# Mutating a minibinder against SH2 domain-containing protein 2A

The surface covered by the binder, on SH2 domain-containing protein 2A from perching birds (Passeriformes), was built mostly from strands and loops. It combined a cluster of arginines with neighbouring nonpolar patches. The binder was a helical protein of 92 residues.

Target sequence: MDDERPLFSTFKPLGFWPAPASPSLPEDEERVALRARTRLWFEQTQAQRLGPEGELPSWFHGFISRREAEELLQDQPLGCFLVRFSESTVGFVLSYRGRDRCRHFVLDQQPDGRYVILGERSAHAELAQLLQHHSTAPVSPYQEFLTMPLPCTRVVLSPELELDDPVYSSSTRRDLQAENVYEQLPGDCS

Starting binder: PRNMSQEEFIRYFYENHFKEYFEDEDEDESFEDFWDENADSPLGIAMAKLYALYPRGLDREIEEFLEELERNRDRRFLRELARAAREFLEEQ

Here is the predicted structure of the unmutated complex.
């Protein structure tokens, strides 16, 4: 495997792109492997720190695609936002309603644990603080601001959309975040 | 001096190296259109990561990253970014 591996990631060491077990892995298997690694990384390092007391914030949507995020945001007020998993790396993406279209920015976590929009210097101890910061500081280069979260009605934590995976469906977290999520799967994040 | 903003840095590579891949012959495509399509793509991630290194003058880390991009067989744009970045650095 000399030079065919995708080798960089925004969240190291658990955050690097998975190297394929074989250089000829089908794209669907590579995508499934990335989502499995993202799920593990999230549960091990992120889930307890996104919101107060380990609750998942309403703006966290999990495994929704770029397209799904755009569909959710297209009719929302300017600056309405959500956070989802990246489809390109192990990590988070900030998606928000911009002037003409939705914008998507990969987030990074520095070695000291602080969050930043990848490539920027403004670093924040908690992801909610990063989001709050951009209510008054523009998101470069667009001179746009975050205004309000898009509440999640159903957090997607299963990459295959399997509804009865108890490892993925922590009722304690979902109960703390919102109402009973299992009652309304797959159309409900509470 | 390495005093470019992130926007200036990424725009430089877009305008000089990637614009042709994202325009139709009959369309003007702005940097905003490019970045909106690519900020969360492997190319956009690589550009932002390179910018995280460049203003800090981390020449060894930059070289290591460019070698990593050059080894990427699955994504041609990453290899092209590495070539463009070497050109840019030689001109500095």
């Amino acid at each position: 495997m000399d030079d065919e591996r995708p080798l960089f990631s925004t969240f190291k060491p658990l955050g690097f792109w998975p190297a394929p077990a074989s250089p000829s892995l089908p794209e669907d298997e590579e995508r499934v492997a990335l989502r499995a690694r993202t799920r593990l990384w999230f549960e091990q390092t992120q889930a307890q720190r996104l919101g107060p007391e380990g609750e998942l914030p309403s703006w966290f949507h999990g495994f929704i695609s770029r397209r799904e995020a755009e569909e959710l945001l297209q009719d929302q007020p300017l600056g309405c936002f959500l956070v989802r998993f990246s489809e390109s790396t192990v990590g988070f993406v900030l998606s928000y309603r911009g002037r003409d279209r939705c914008r998507h920015f990969v987030l990074d976590q520095q070695p000291d644990g602080r969050y930043v929009i990848l490539g920027e210097r403004s670093a924040h101890a908690e992801l909610a603080q990063l989001l709050q910061h951009h209510s008054t500081a523009p998101v470069s280069p667009y001179q746009e601001f975050l205004t309000m979260p898009l509440p999640c009605t159903r957090v997607v934590l299963s990459p295959e959309l399997e509804l009865d995976d108890p490892v993925y469906s922590s009722s304690t977290r979902r109960d703390l975040q919102a109402e009973n999520v299992y009652e309304q799967l797959p159309g409900d994040c509470s | 001096p390495r005093n470019m903003s992130q926007e200036e840095f990424i725009r430089y590579f877009y305008e000089n190296h990637f614009k042709e891949y994202f325009e139709d012959e009959d369309e003007d495509e702005s940097f905003e259109d490019f970045w909106d399509e690519n900020a969360d793509s492997p190319l956009g991630i690589a550009m932002a990561k390179l910018y995280a290194l460049y203003p800090r003058g981390l020449d060894r880390e930059i070289e290591e990253f460019l070698e990593e991009l050059e080894r990427n067989r699955d994504r041609r744009f990453l290899r092209e970014l590495a070539r463009a970045a070497r050109e840019f650095l030689e001109e500095q």

All structures and changes in binding described here were predicted, not measured. Each trial introduced mutations into the best binder so far, called the parent, and was compared with it.

## Trial 1: S41L+K49L

Owing to S41L+K49L, the complex was predicted to weaken greatly, and the parent was kept. The binder's loop residue S41 had grazed target S88, while K49 in helix 3 had lightly touched target F8, K12 and L118. The variant could not be placed reliably on the target, so neither leucine's contacts nor its share of the loss could be established.

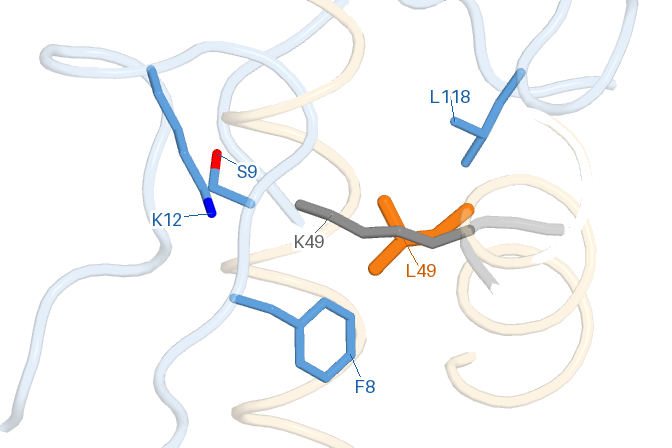
K49L is overlaid on the parent's pose near target F8, K12 and L118, with the old side chain gray, the new one orange and target residues blue. The close-ups each come from a single predicted structure, whose polar contacts are dashed; the text follows the consensus of the predictions, so the two can differ.

## Trial 2: P55E

The predicted interaction between the target and the P55E variant benefited greatly, and this variant became the parent. Proline in helix 3 had only brushed target R121, whereas glutamate formed a salt bridge with it. That charge pairing probably contributed. The binder also shifted, so that its D36 gained a hydrogen bond to target Y142 and its E32 escaped the like charge of target D100.

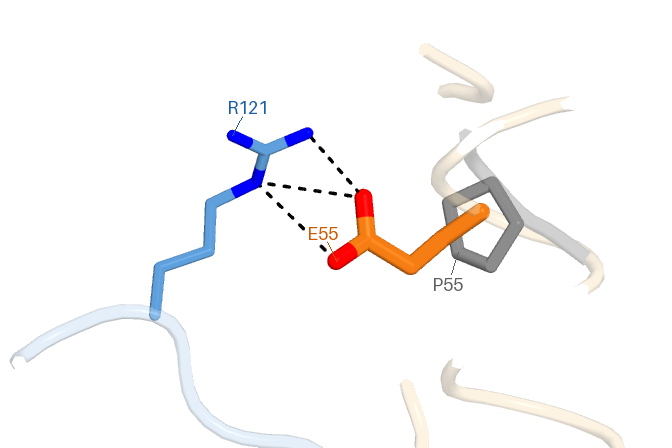
P55E is shown beside target R121, with the old binder overlaid on the new pose.

## Trial 3: E27D+E80R

The E27D+E80R variant looked neither better nor worse than the parent in predicted binding and was set aside. Neither position, in a loop and helix 5 respectively, held a lasting target contact before or after, which may explain why even a charge reversal was tolerated.

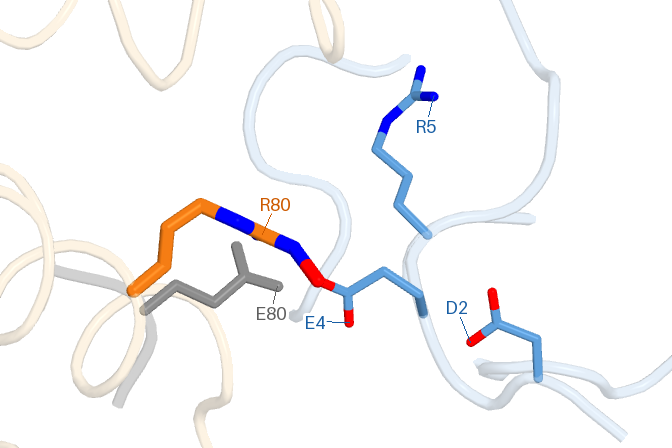
E80R is shown with target D2, E4 and R5.

## Trial 4: A48S

In the A48S variant, modelled recognition of the target was poorer than in the parent, which was retained. Both alanine and serine packed from helix 3 against target L118, although the pose shifted. A leucine offers a hydroxyl no hydrogen-bonding partner, so the added polarity was a plausible cost.

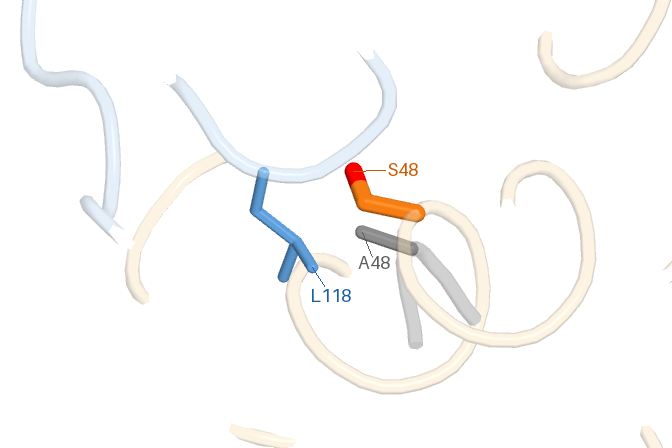
A48S is shown beside target L118.

## Trial 5: F22I+F34L

Predicted affinity fell sharply with F22I+F34L, and the pair was discarded. The binder's F22 in helix 1 had rested against target W17, a contact that isoleucine lost. Position 34 in helix 2 made no consistent target contact with either side chain. Replacing two aromatic rings may have disturbed the binder's own packing, but the trial could not separate the mutations.

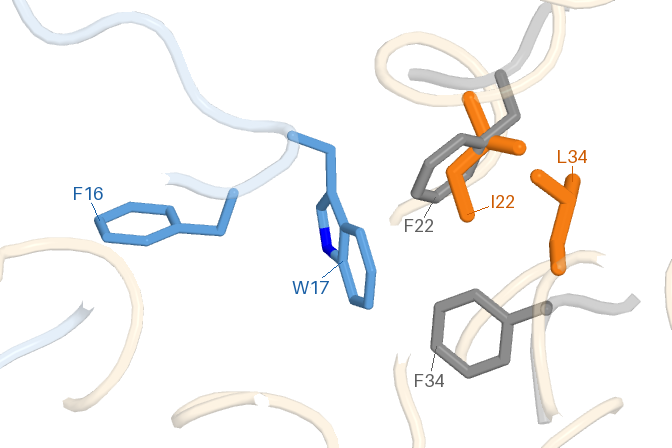
F22I+F34L is shown with target F16 and W17.

## Trial 6: A39I

Carrying A39I, the binder was expected to bind far worse than the parent, which stayed in place. This loop position packed against target H104 both before and after. The pose shifted, however, and binder D36 lost its hydrogen bond to target Y142. The bulky, branched isoleucine probably fitted poorly in a space suited to a methyl group.

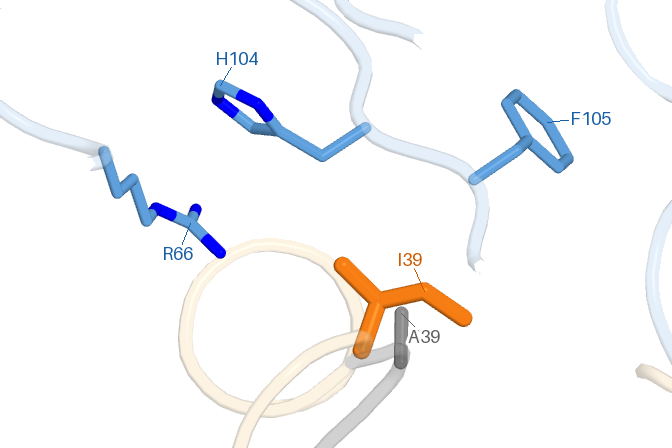
A39I is shown with target R66, H104 and F105.

## Trial 7: R73K

With R73K, the modelled complex held together about as well as before, and the mutation was not kept. The exchange preserved a positive charge in a binder loop where neither side chain consistently reached the target.

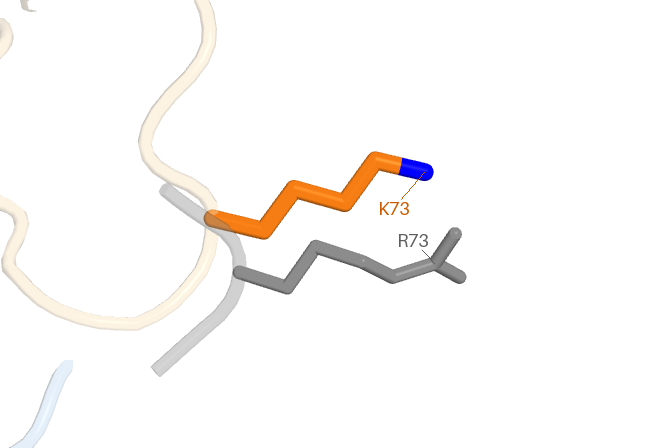
R73K is shown with no target residue near enough to draw.

## Trial 8: F22K

The predicted interaction between the target and the F22K variant was essentially unaffected, so the parent remained. Like isoleucine earlier, lysine gave up the packing against target W17. That contact therefore seemed dispensable, and its loss was unlikely to explain trial 5. Suspicion fell instead on F34L or on isoleucine itself at position 22, though neither was tested alone.

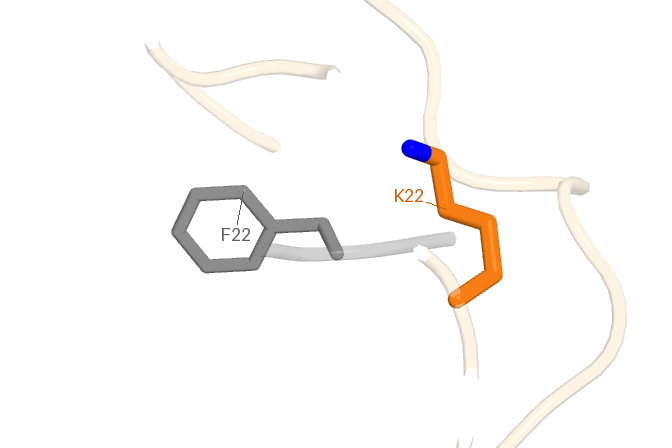
F22K is shown with the old binder overlaid on the new pose and no target residue near enough to draw.

## Trial 9: D33A

The D33A variant looked like a much worse binder than the parent in the prediction and was dropped. Aspartate in helix 2 had formed a salt bridge with target R101, while alanine made no lasting contact. The binder shifted, and its D36 lost the hydrogen bond to target Y142. Removing this polar side chain may thus have unsettled the neighbouring contacts too.

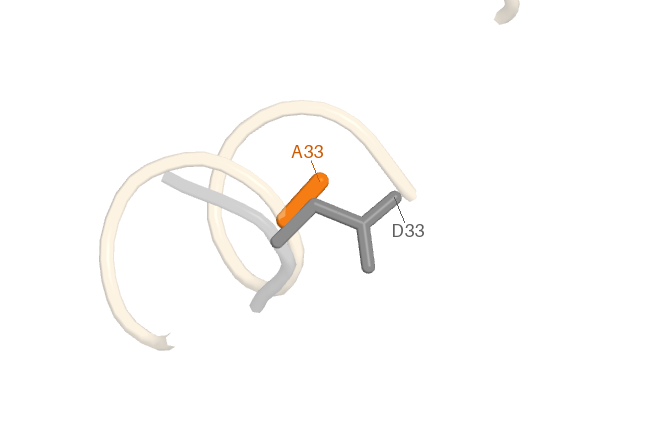
D33A is shown with the old binder overlaid on the new pose and no target residue near enough to draw.

## Trial 10: I45V+D74F

In the I45V+D74F variant, computed recognition of the target was far poorer, and the parent was retained. In helix 3, isoleucine had packed against target T89 and V106, but the shorter valine reached only V106. At loop position 74, phenylalanine replaced an aspartate lying close to target E30 and packed against target P26. Since relieving charge repulsion should help, the thinner packing at position 45 was the likelier cause, although it was not isolated.

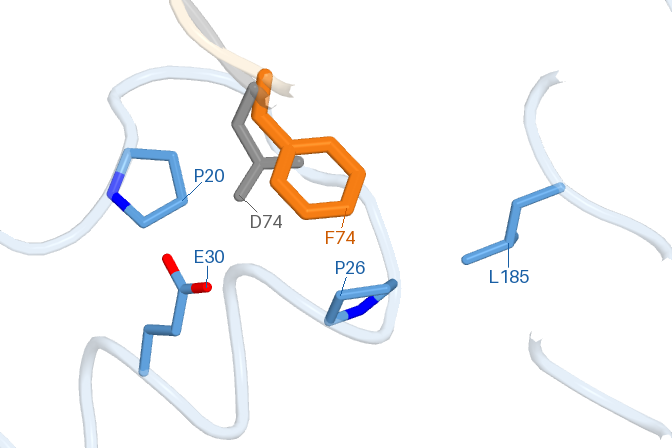
D74F is shown with target P20, P26 and E30, with the old binder overlaid on the new pose.

## Trial 11: E37P

Predicted affinity dropped steeply with E37P, which was not carried forward. Glutamate in helix 2 had only skimmed target R66, and the variant yielded no trustworthy pose. Proline lacks an amide hydrogen and restricts the backbone, so it may have distorted the segment presenting binder D36 and D40 to the target's arginines.

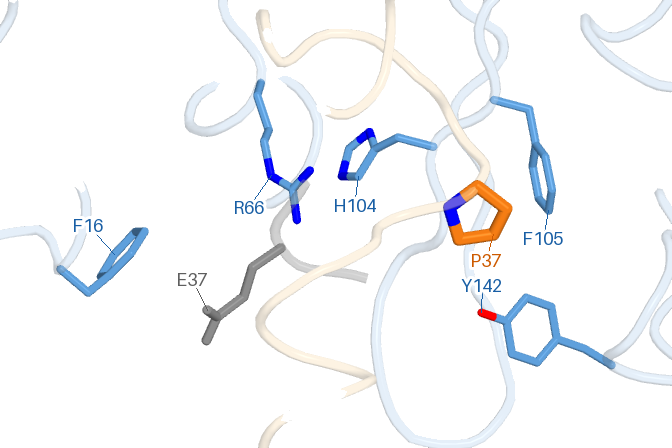
E37P is overlaid on the parent's pose near target R66, H104 and Y142.

## Trial 12: E32Q

Carrying E32Q, the binder was predicted to bind much worse than the parent, and the mutation was rejected. Glutamate in helix 2 had made glancing contacts with target R101, R103 and Y142, of which glutamine kept only the last. Such light contacts hardly explained so large a loss. Attraction to the two arginines may have mattered, since opposite charges act without tight packing.

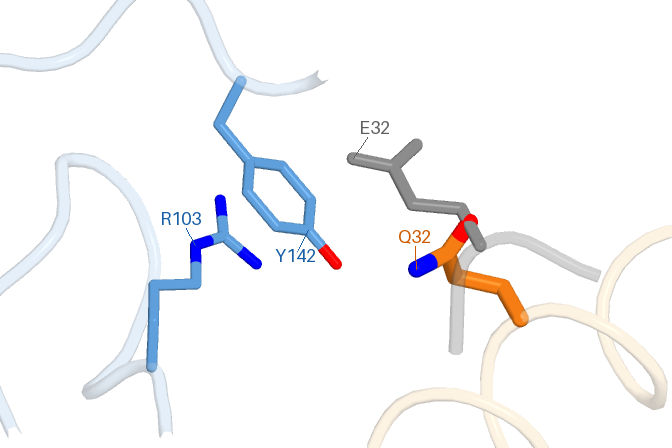
E32Q is shown with target R103 and Y142.

## Trial 13: Q6K

Owing to Q6K, the modelled complex strengthened, and the variant became the parent. Glutamine in helix 1 had been in only loose contact with target L118 and G119. Lysine donated a hydrogen bond to the L118 backbone, packed against G119 and formed a salt bridge with target E120. Its long chain and positive tip apparently suited this loop's backbone oxygen and acidic side chain.

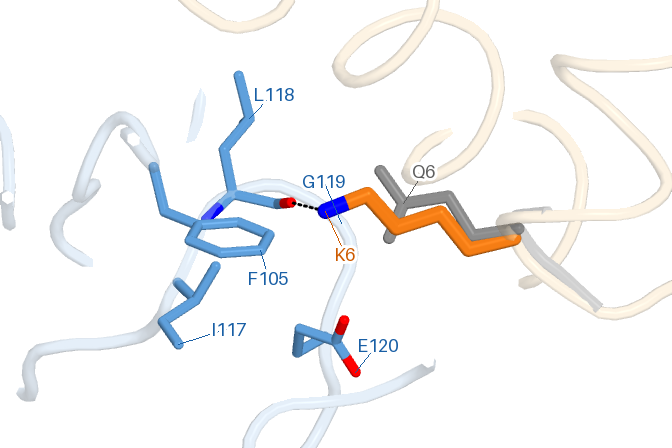
Q6K is shown with target L118, G119 and E120, with the old binder overlaid on the new pose.

## Trial 14: W35F+F77D

The predicted interaction between the target and the W35F+F77D variant benefited, and both mutations entered the parent. Tryptophan in helix 2 had just grazed target Y142, whereas phenylalanine packed against both P141 and Y142. In the shifted pose, binder A39 replaced D40 in packing against target H104. Position 77 in helix 5 had no persistent target contact either way. A better fit of the smaller ring was plausible, but the credit belonged to the pair.

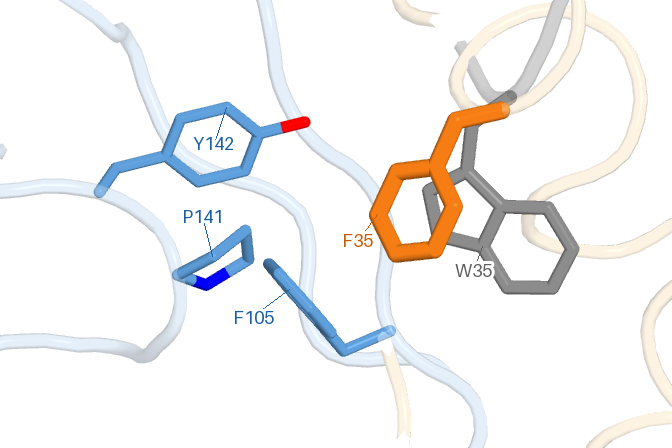
W35F is shown with target F105, P141 and Y142.

## Trial 15: K49V+R73M

The K49V+R73M variant looked level with the parent in predicted binding and was not adopted. Valine in helix 3 kept lysine's packing against target L118 and added target F8. In the loop, arginine had brushed target A21 and P23, and methionine brushed only A21. Position 49 thus appeared to accept a nonpolar residue, hinting that S41L had been the problem in trial 1, though the side chain and parent differed.

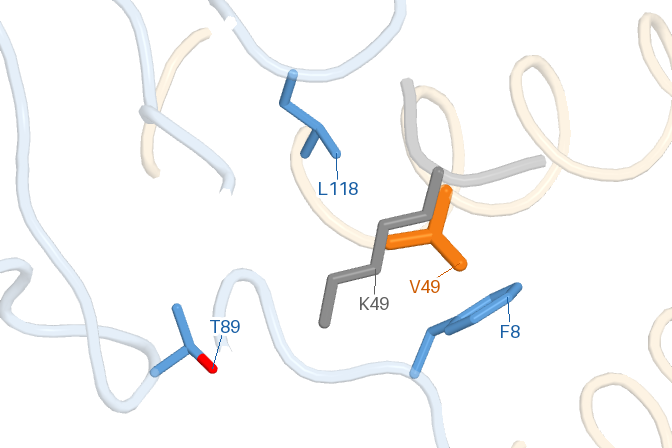
K49V is shown with target F8, T89 and L118.

## Trial 16: D36E

In the D36E variant, modelled recognition of the target roughly equalled that of the parent, which was kept. This helix 2 position retained its backbone hydrogen bond to target R66 and its packing against R101. The longer glutamate moved its salt bridge from target R101 to R103 and hydrogen-bonded to Y142, while binder E32 lost its own bridge to R103. The gains and losses seemed to cancel.

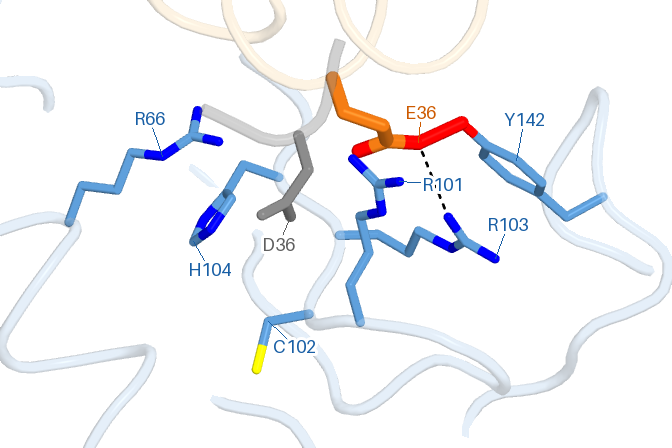
D36E is shown with target R66, R101, R103 and Y142.

## Trial 17: D33Q

Predicted affinity stayed about level with D33Q, and the parent was unchanged. Glutamine lost the salt bridge to target R101 but still touched it lightly. The charge was therefore not essential here, despite the large loss with alanine. A polar side chain able to reach R101 may have sufficed, or the mutations adopted since trial 9 may have made the site more forgiving.

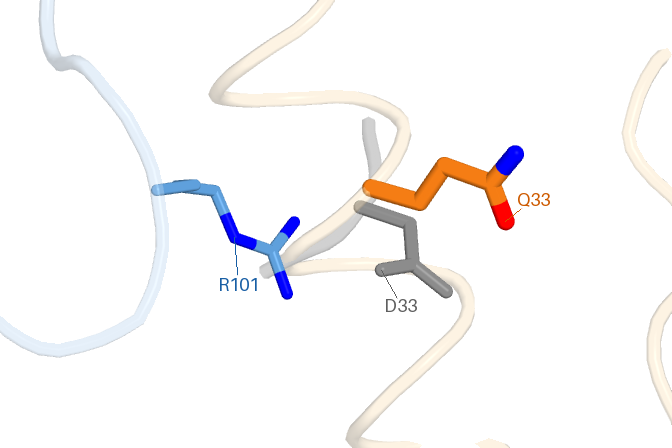
D33Q is shown beside target R101.

## Trial 18: E37D

Carrying E37D, the binder was expected to bind much like the parent, and the mutation was not kept. Both acids touched target R66 only lightly. Tolerance of a shorter side chain supported the inference that proline had acted through the backbone.

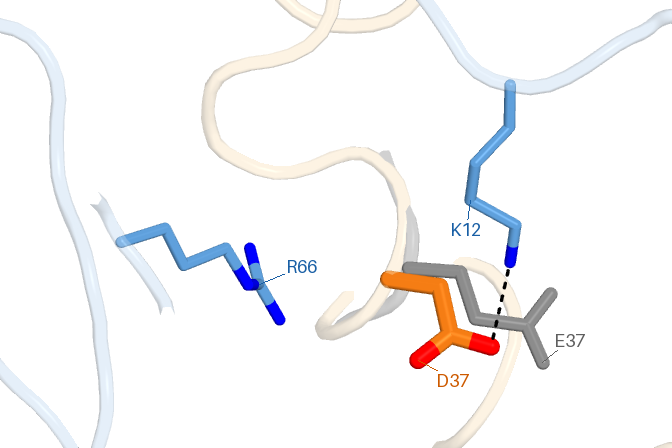
E37D is shown with target K12 and R66, with the old binder overlaid on the new pose.

## The resulting design

The best design came from trial 14 and carried Q6K+W35F+P55E+F77D. It was predicted to bind far better than the starting binder, with a confidently modelled interface.

Final binder: PRNMSKEEFIRYFYENHFKEYFEDEDEDESFEDFFDENADSPLGIAMAKLYALYERGLDREIEEFLEELERNRDRRDLRELARAAREFLEEQ

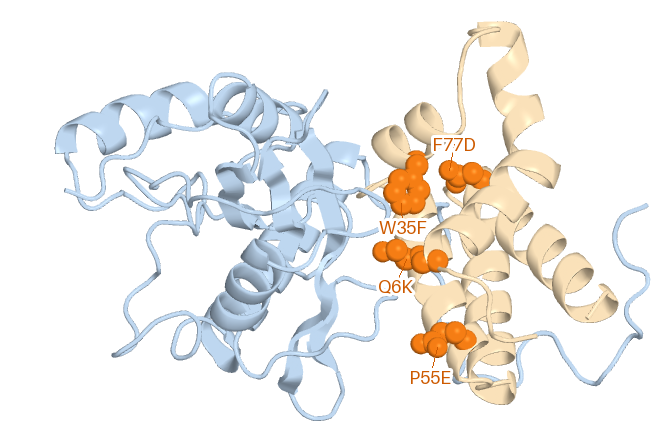
The final complex shows the target in pale blue, the binder in pale orange and the side chains differing from the start as orange spheres.

## What the predictions favored

The predictions favored acidic residues facing the target's arginine cluster. Binder E32 paired with target R103, binder D33 and D36 with target R101, and binder D40, never mutated, with target R66 and R84. Position 36 accepted either acid, and position 33 accepted glutamine. Another target loop called for both charges: lysine at binder position 6 for target E120, and glutamate at position 55 for target R121.

Nonpolar contacts appeared to depend on size. Alanine was favored at binder positions 39 and 48, against target H104 and L118. The best design also placed F35 against target P141 and Y142, and I45 against target T89 and V106, although both were tested only in paired mutations.

The changes to avoid were neutralizing binder E32, trimming D33 to alanine, placing proline at 37, adding bulk at 39 and adding polarity at 48. The pairs S41L+K49L, F22I+F34L and I45V+D74F were also strongly disfavored.